The target is the sulfur carrier protein ThiS from Streptomycetaceae.

Target sequence: MTTTPLSVSVSLNGEVRDVAPGTTLGALVATLTTAHSGVAAALNETVVPRTRWSSTALGAGDRVEVLTAVQGG

Starting minibinder sequence: SEEDYRFLSRAFLRMFAGGPKAIRREPRELARKFNRYGIKLDPDELEKMSNEDIVDAFFDALEEFYEKLLKQ

Modelled complex:
């Protein structure tokens, strides 16, 4: 068994993403959108307040949902 | 309670999973769920809001609920 993973796998909106260890929820959200309003994020079906995004580290198997009000149709 | 926060989180996530059309169809029902927990959201006002404002209104309400949880 390895004890020093090079990446951790999370689910982002139902799709697997590999992220560096220590990646925060806020960093992951920034890869999807630069919007400052109409954006929400949840970890394991629980909404995370914006003030906690930069302090919420992601772990292997976490389920992340990022919701935006702006849709392509 | 934390279970209440999780319930409201799931309801919020379910409403937005269908995209913009779901937002327009269900904000009144979601507002009623939030109202049961003492969160005052007016369904008629929500229907007048942009999609961005609707998301922000519910997300702000959840954040306030979370802050009250921390005081228990």
């Amino acid at each position: 068994m390895t004890t020093t993973p090079l990446s951790v796998s999370v689910s982002l909106n139902g799709e697997v993403r590999d992220v560096a260890p220590g990646t925060t929820l806020g960093a992951l959200v920034a890869t999807l959108t630069t919007a400052h309003s109409g954006v929400a994020a949840a970890l394991n079906e629980t909404v995370v307040p914006r003030t906690r995004w930069s302090s919420t580290a992601l772990g292997a198997g976490d389920r992340v949902e990022v919701l935006t009000a702006v849709q392509g149709g | 309670s934390e279970e209440d926060y999780r319930f409201l989180s799931r309801a919020f996530l379910r409403m937005f999973a269908g995209g913009p059309k779901a937002i327009r169809r269900e904000p009144r029902e979601l507002a009623r769920k939030f109202n049961r927990y003492g969160i005052k959201l007016d369904p008629d006002e929500l229907e007048k809001m942009s999609n961005e404002d609707i998301v922000d209104a519910f997300f702000d309400a959840l954040e306030e609920f979370y802050e009250k949880l921390l005081k228990q």

None of these binders has been made or tested; their structures and binding effects are all predictions.

## Round 1: S9D, F16W

Problem: Give a verdict on S9D with F16W, both in binder helix 1: is predicted binding tighter, looser or the same?

Solution: Looser, so the starting sequence remains the working design. Binder Ser9 sits against target Thr46 and Val47, hydrogen-bonding to the Val47 backbone, while binder Phe16 rests on target Leu67. The variant cannot be placed reliably. A charge at the snug serine site or a bulkier ring at position 16 could be responsible.

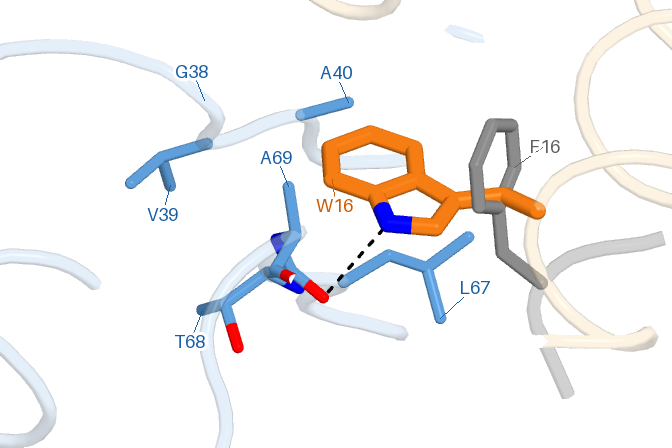
F16W near target Ala40, Leu67 and Ala69, with the old side chain gray, the new one orange and target residues blue. Here and below, any dashes link polar atoms that lie close in one sampled model; the text goes by what most predictions agree on, which may be fewer bonds.

## Round 2: R6K, R10K, L62A

Problem: What is the likely effect of R6K, R10K and L62A together?

Solution: Likely a loss in binding, and the set is dropped. Binder Lys6, like the arginine, only grazes the target, and Lys10 keeps the salt bridge to target Glu45. In binder helix 4, Ala62 hardly reaches target Val47, which the leucine covers, and binder Val55 loses target Ala69. Reduced hydrophobic packing is a plausible cause.

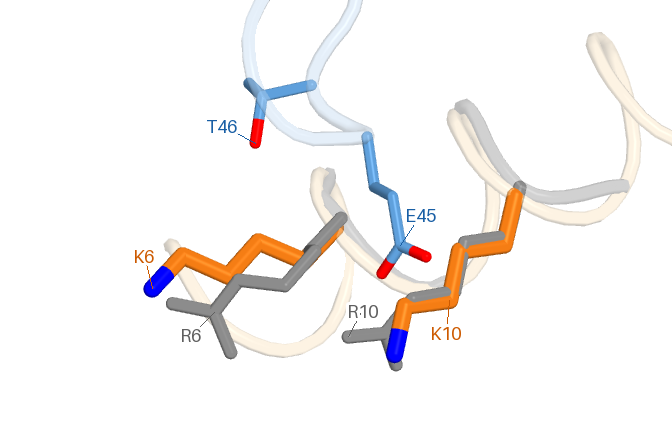
R10K and R6K beside target Glu45 and Thr46.

## Round 3: R6P, N51D, L70F

Problem: Is the variant with R6P, N51D and L70F predicted to enhance binding?

Solution: No, predicted binding falls sharply, and the working design stands. Binder Arg6, Asn51 and Leu70 only skim the target, and the variant has no dependable bound structure, so contacts do not explain the loss. Proline lacks a backbone amide hydrogen and may disrupt helix 1.

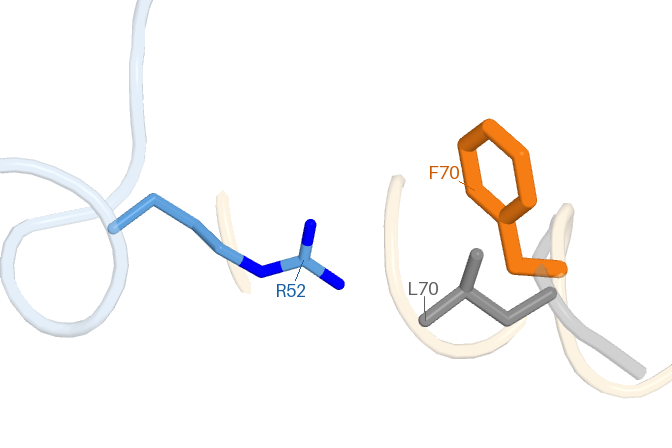
L70F near target Arg52, with the variant overlaid on the earlier design's pose.

## Round 4: F12R, D56A, D60A

Problem: After F12R, D56A and D60A, does predicted binding go down?

Solution: Yes, a long way, and none is kept. Binder Phe12 lies against target Ala40 and Val47. Binder Asp56 and Asp60 form salt bridges with target Arg50, and Asp56 also hydrogen-bonds to the target's Gly38 backbone. The variant's placement is uncertain, but putting charge on a nonpolar patch and removing the acids could both hurt.

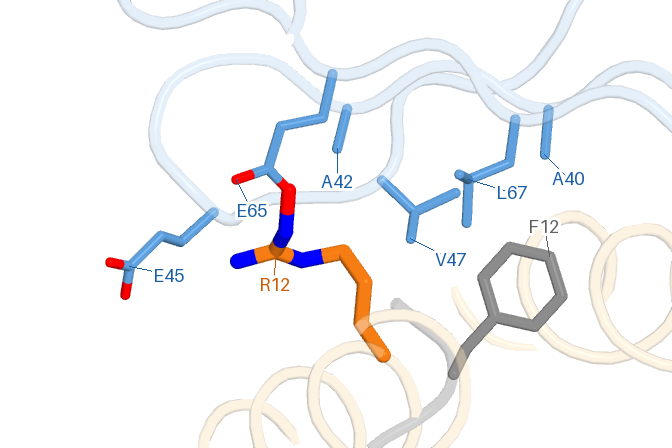
F12R among target Ala40, Ala42, Val47 and Leu67.

## Round 5: E2S, F16L

Problem: With E2S and F16L, is modelled binding tighter, looser or the same?

Solution: Much tighter, and both enter the working design. Binder position 2 has no lasting target contact either way, while Leu16 meets target Leu67 as the phenylalanine does. Binder Arg6 gains a salt bridge to target Glu45, binder Glu63 gains a hydrogen bond to target Thr51, and binder Leu13 trades target Leu67 for Val47. Binder Asp60 loses its bridge to target Arg50. The smaller leucine may let helix 1 settle better, although its effect cannot be separated from that of E2S.

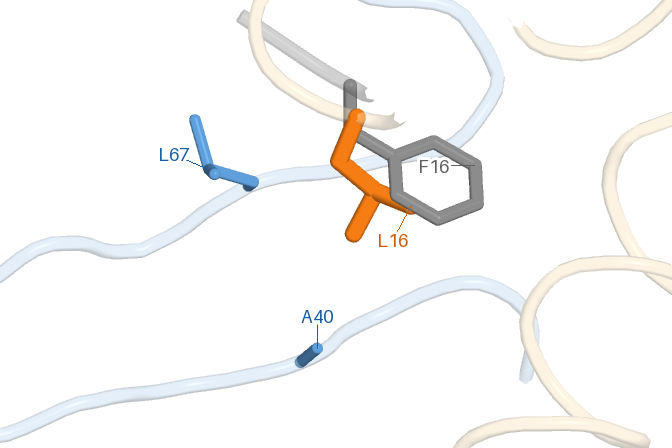
F16L beside target Ala40 and Leu67.

## Round 6: R10N, V55R, E67N

Problem: What is the likely effect of R10N, V55R and E67N?

Solution: Likely a large loss in binding, so they are set aside. Binder Arg10 pairs with target Glu45, binder Val55 nestles against target Gly38 and Ala69, and binder Glu67 brushes target Thr51. No trustworthy complex emerges for the variant. Neutral Asn10 cannot form a salt bridge, and a long, charged arginine may not fit the valine's place.

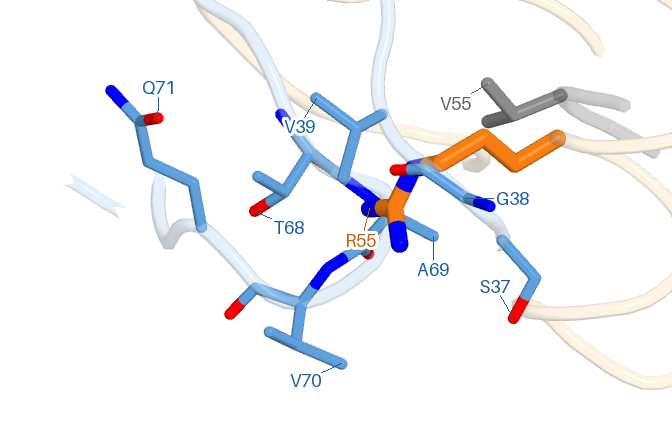
V55R near target Gly38 and Ala69, with the variant overlaid on the earlier design's pose.

## Round 7: F12R

Problem: Is F12R alone expected to enhance binding?

Solution: No, it is expected to reduce binding greatly, and binder Phe12 stays. Its ring covers target Ala40 and Val47, whereas the arginine variant finds no convincing position. This substitution is damaging even without its round 4 companions, probably because a nonpolar surface offers a buried charge no partner.

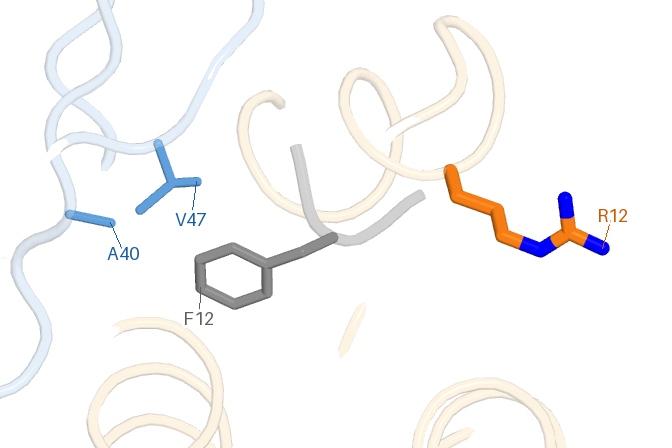
F12R by target Ala40 and Val47, with the variant overlaid on the earlier design's pose.

## Round 8: F59L

Problem: After F59L in helix 4, does predicted binding go down?

Solution: No, it goes up, and Leu59 joins the working design. Binder Phe59 touches target Ala40, Val47 through Arg50, and Trp53; leucine retains only Ala40 and Arg50. Binder Glu52 also eases off target Gly38, but binder Asp60 and Glu63 gain salt bridges to target Arg50. The smaller side chain may allow these charges to meet, outweighing the lost packing.

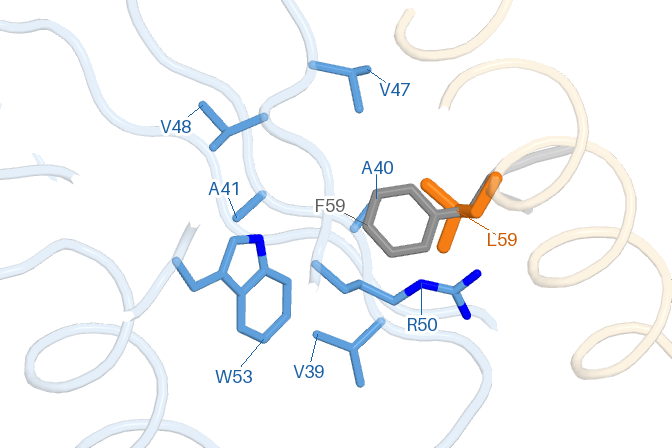
F59L among target Ala40, Val47, Arg50 and Trp53.

## Round 9: R10K

Problem: Give a verdict on R10K: tighter, looser or the same predicted binding?

Solution: About the same, and Arg10 is retained. Either binder residue lies along target Glu45 and forms a salt bridge with it, suggesting that positive charge matters more here than exact shape.

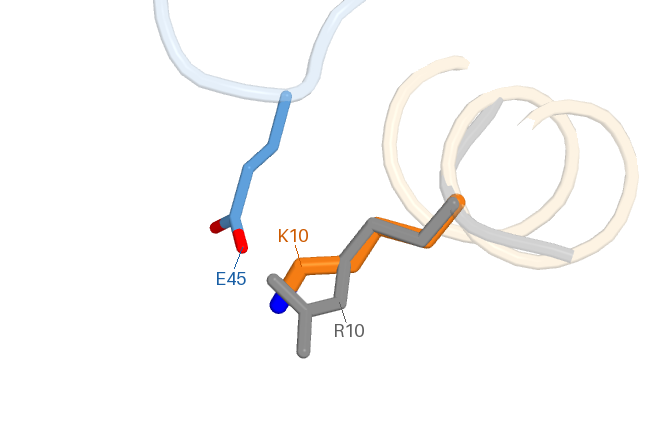
R10K beside target Glu45.

## Round 10: R6D, N51S

Problem: What are R6D and N51S likely to do?

Solution: They likely cause a large loss in binding, and neither is kept. Binder position 51 just skims target Ala69 before and after. Binder Arg6 is only lightly engaged in this comparison, and Asp6 adds a hydrogen bond to target Thr46, yet binder Arg10 loses its packing against target Glu45. An acid near Glu45 may be unfavorable despite the new bond.

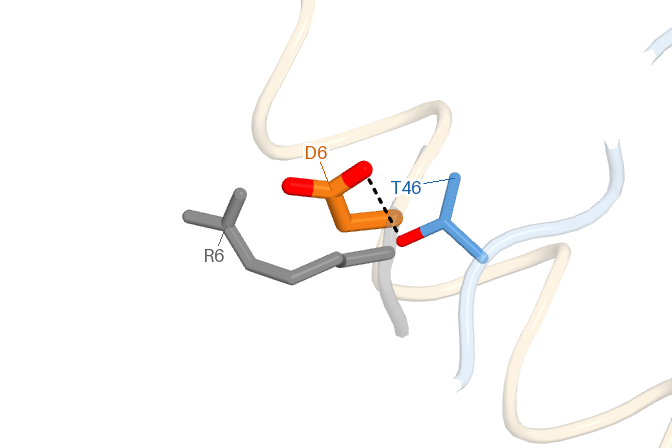
R6D beside target Thr46.

## Round 11: E29D

Problem: Does E29D enhance computed binding?

Solution: No, it is essentially unaltered, and Glu29 stays. Neither acid at this helix 2 position holds a target contact. The salt bridge from binder Glu63 to target Arg50 disappears without evident cost.

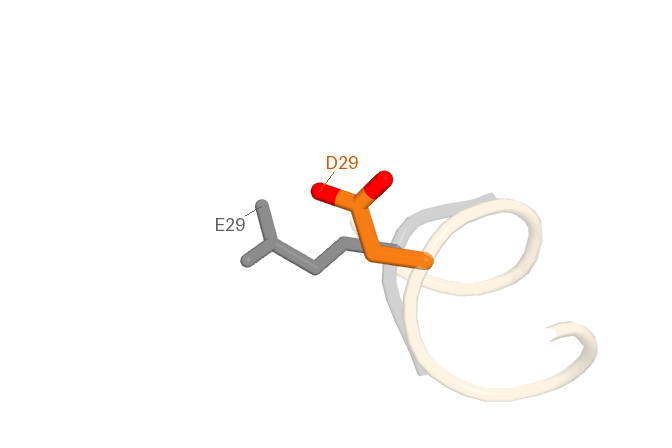
E29D, with no target residue near enough to draw.

## Round 12: E52A, F65Y, K71A

Problem: After E52A, F65Y and K71A, all in helix 4, does predicted binding fall?

Solution: No, it rises, and all three are carried forward. Binder Ala52, like the glutamate, only brushes target Ser37, Gly38 and Ala69. Binder positions 65 and 71 make no persistent contact in either form, so the contacts leave this gain unexplained.

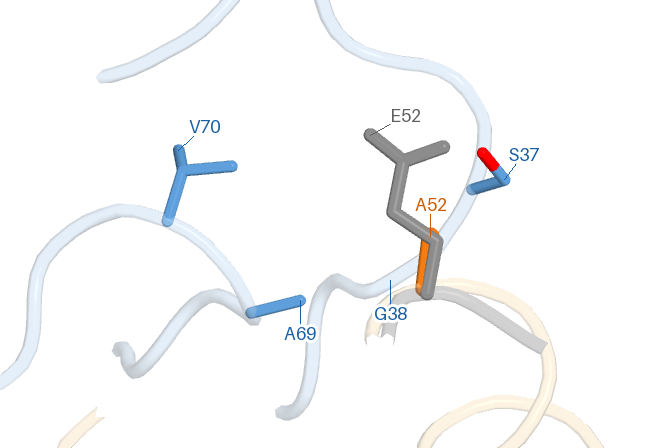
E52A near target Ser37, Gly38 and Ala69.

## Round 13: A52S

Problem: Does A52S make modelled binding tighter, looser or the same?

Solution: About the same, so Ala52 remains. Where alanine makes glancing contact, binder Ser52 hydrogen-bonds to target Ser37 and the Gly38 backbone. These bonds may merely replace ones to water.

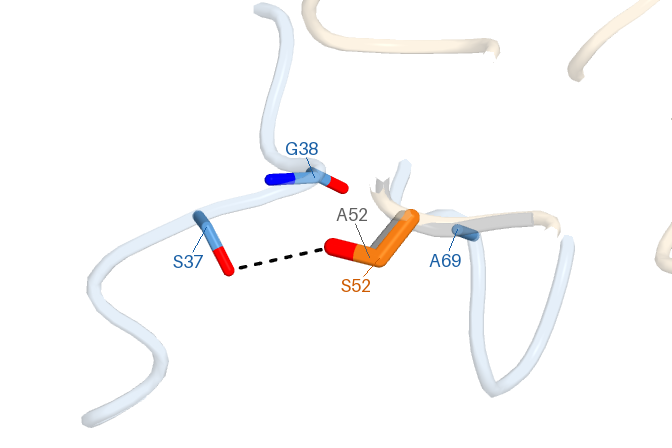
A52S beside target Ser37, Gly38 and Ala69.

## Round 14: L16V

Problem: What is the likely effect of L16V?

Solution: Likely no real change, and the working design keeps Leu16. Valine still reaches target Leu67, so either branched hydrophobic side chain seems sufficient.

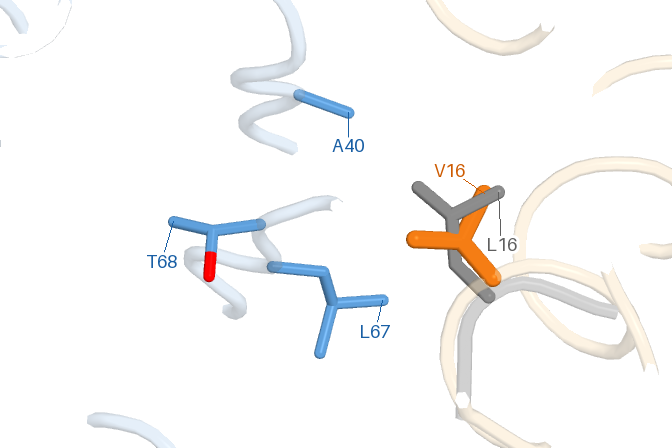
L16V near target Ala40, Leu67 and Thr68.

## Round 15: F12L, L59K, L62M

Problem: Should the variant with F12L, L59K and L62M enhance binding?

Solution: No, predicted binding drops steeply, and it is discarded. Binder Met62 preserves contact with target Val47, but binder Leu12 loses target Ala40 and scarcely reaches Val47. Binder Lys59 exchanges leucine's packing for a hydrogen bond to the target's Val39 backbone and brings positive charge close to target Arg50. Binder Asp56 and Asp60 lose their bridges to that arginine, and binder Glu63 shifts its hydrogen bond from the arginine's backbone to target Thr51. Repulsion and poorer hydrophobic cover may both contribute.

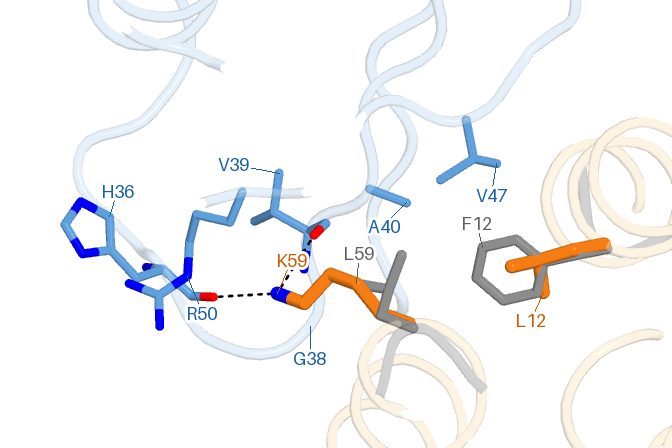
L59K and F12L among target Val39, Ala40, Val47 and Arg50.

## Round 16: G18T, P20V

Problem: After G18T and P20V, does computed binding go down?

Solution: Yes, by a wide margin, and both are left out. Neither position steadily touches the target before or after, but binder Ile23 loses its contact with target Ala69. Glycine and proline have unusual backbone preferences, so replacing them may reshape the turn between helices 1 and 2.

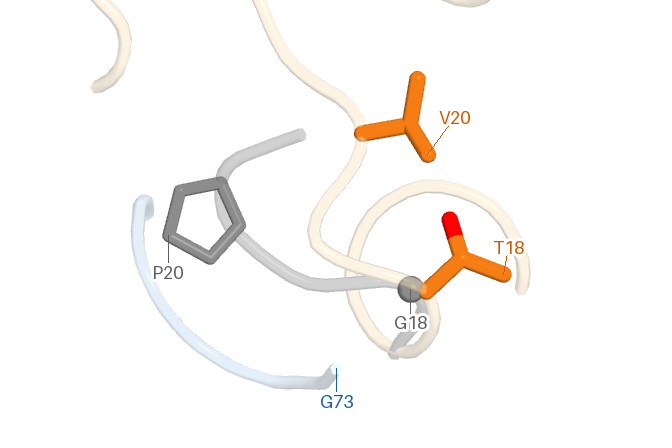
P20V and G18T with target Gly73, the old binder overlaid on the new pose.

## Round 17: R6H, D56R

Problem: Give a verdict on R6H with D56R: is predicted binding tighter, looser or the same?

Solution: Looser, and neither is adopted. In the working design, binder Arg6 bridges to target Glu45 and hydrogen-bonds to the target's Asn44 backbone; histidine instead leans on Glu45 and bonds to target Thr46. Binder Arg56 gives up the aspartate's bonds to target Gly38 and Arg50, and binder Leu59, Asp60 and Glu63 also lose interactions with Arg50. Charge reversal beside that target arginine is a plausible cause, though R6H may share the cost.

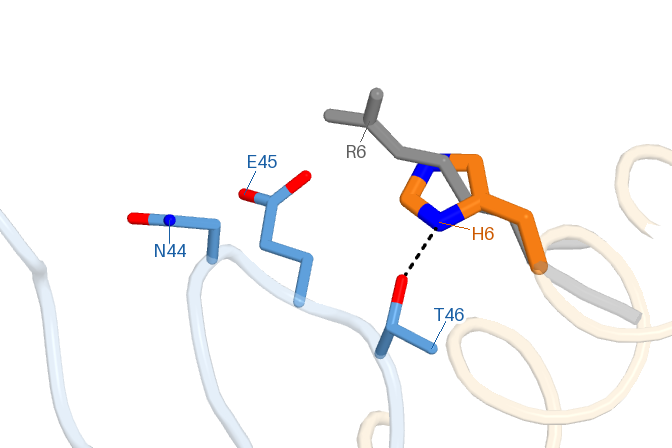
R6H beside target Asn44, Glu45 and Thr46.

## What ThiS wants from a binder

The best design overall is the round 12 variant, which carries E2S, F16L, E52A, F59L, F65Y and K71A and is predicted to bind far better than the start.

Final sequence: SSEDYRFLSRAFLRMLAGGPKAIRREPRELARKFNRYGIKLDPDELEKMSNADIVDAFLDALEEYYEKLLAQ

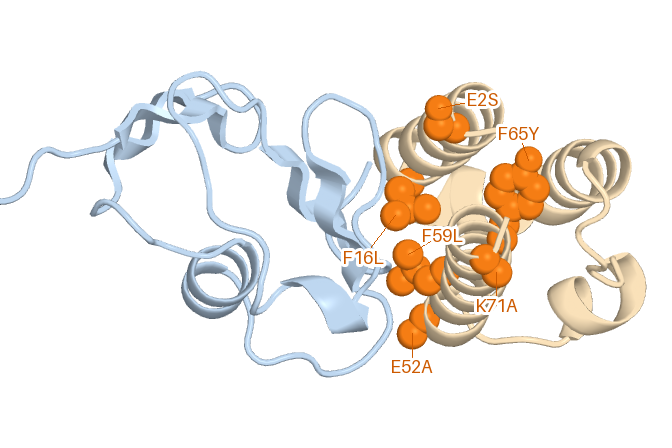
The final complex, with the target pale blue, the binder pale orange and side chains that differ from the start as orange spheres.

The predictions favor a hydrophobic face over the target's strand residues Ala40, Ala42 and Leu67 and loop residue Val47, supplied by binder Phe12, Leu13, Leu16, Leu59 and Leu62. The preferred size varies: the best designs keep phenylalanine at 12, leucine or valine serves at 16, and leucine outperforms phenylalanine at 59. Binder Ile23 and Val55 extend this face to target Ala69, and binder Tyr66 rests on target Pro49 and Arg52.

Around that face, they favor complementary charges: positive binder residues at 6 and 10 near target Glu45, and acids at 56, 60 and 63 around target Arg50. Binder Tyr5 and Ser9 hydrogen-bond to the target backbone at Val47, as binder Asp56 does at Gly38.

The clearest thing to avoid is arginine at binder position 12. With less certainty, since these substitutions come in groups, the predictions also disfavor charge at 9, 55 or 59, loss of the acid at 56, proline or aspartate at 6, tryptophan at 16, alanine at 62, and replacement of the binder's Gly18 and Pro20.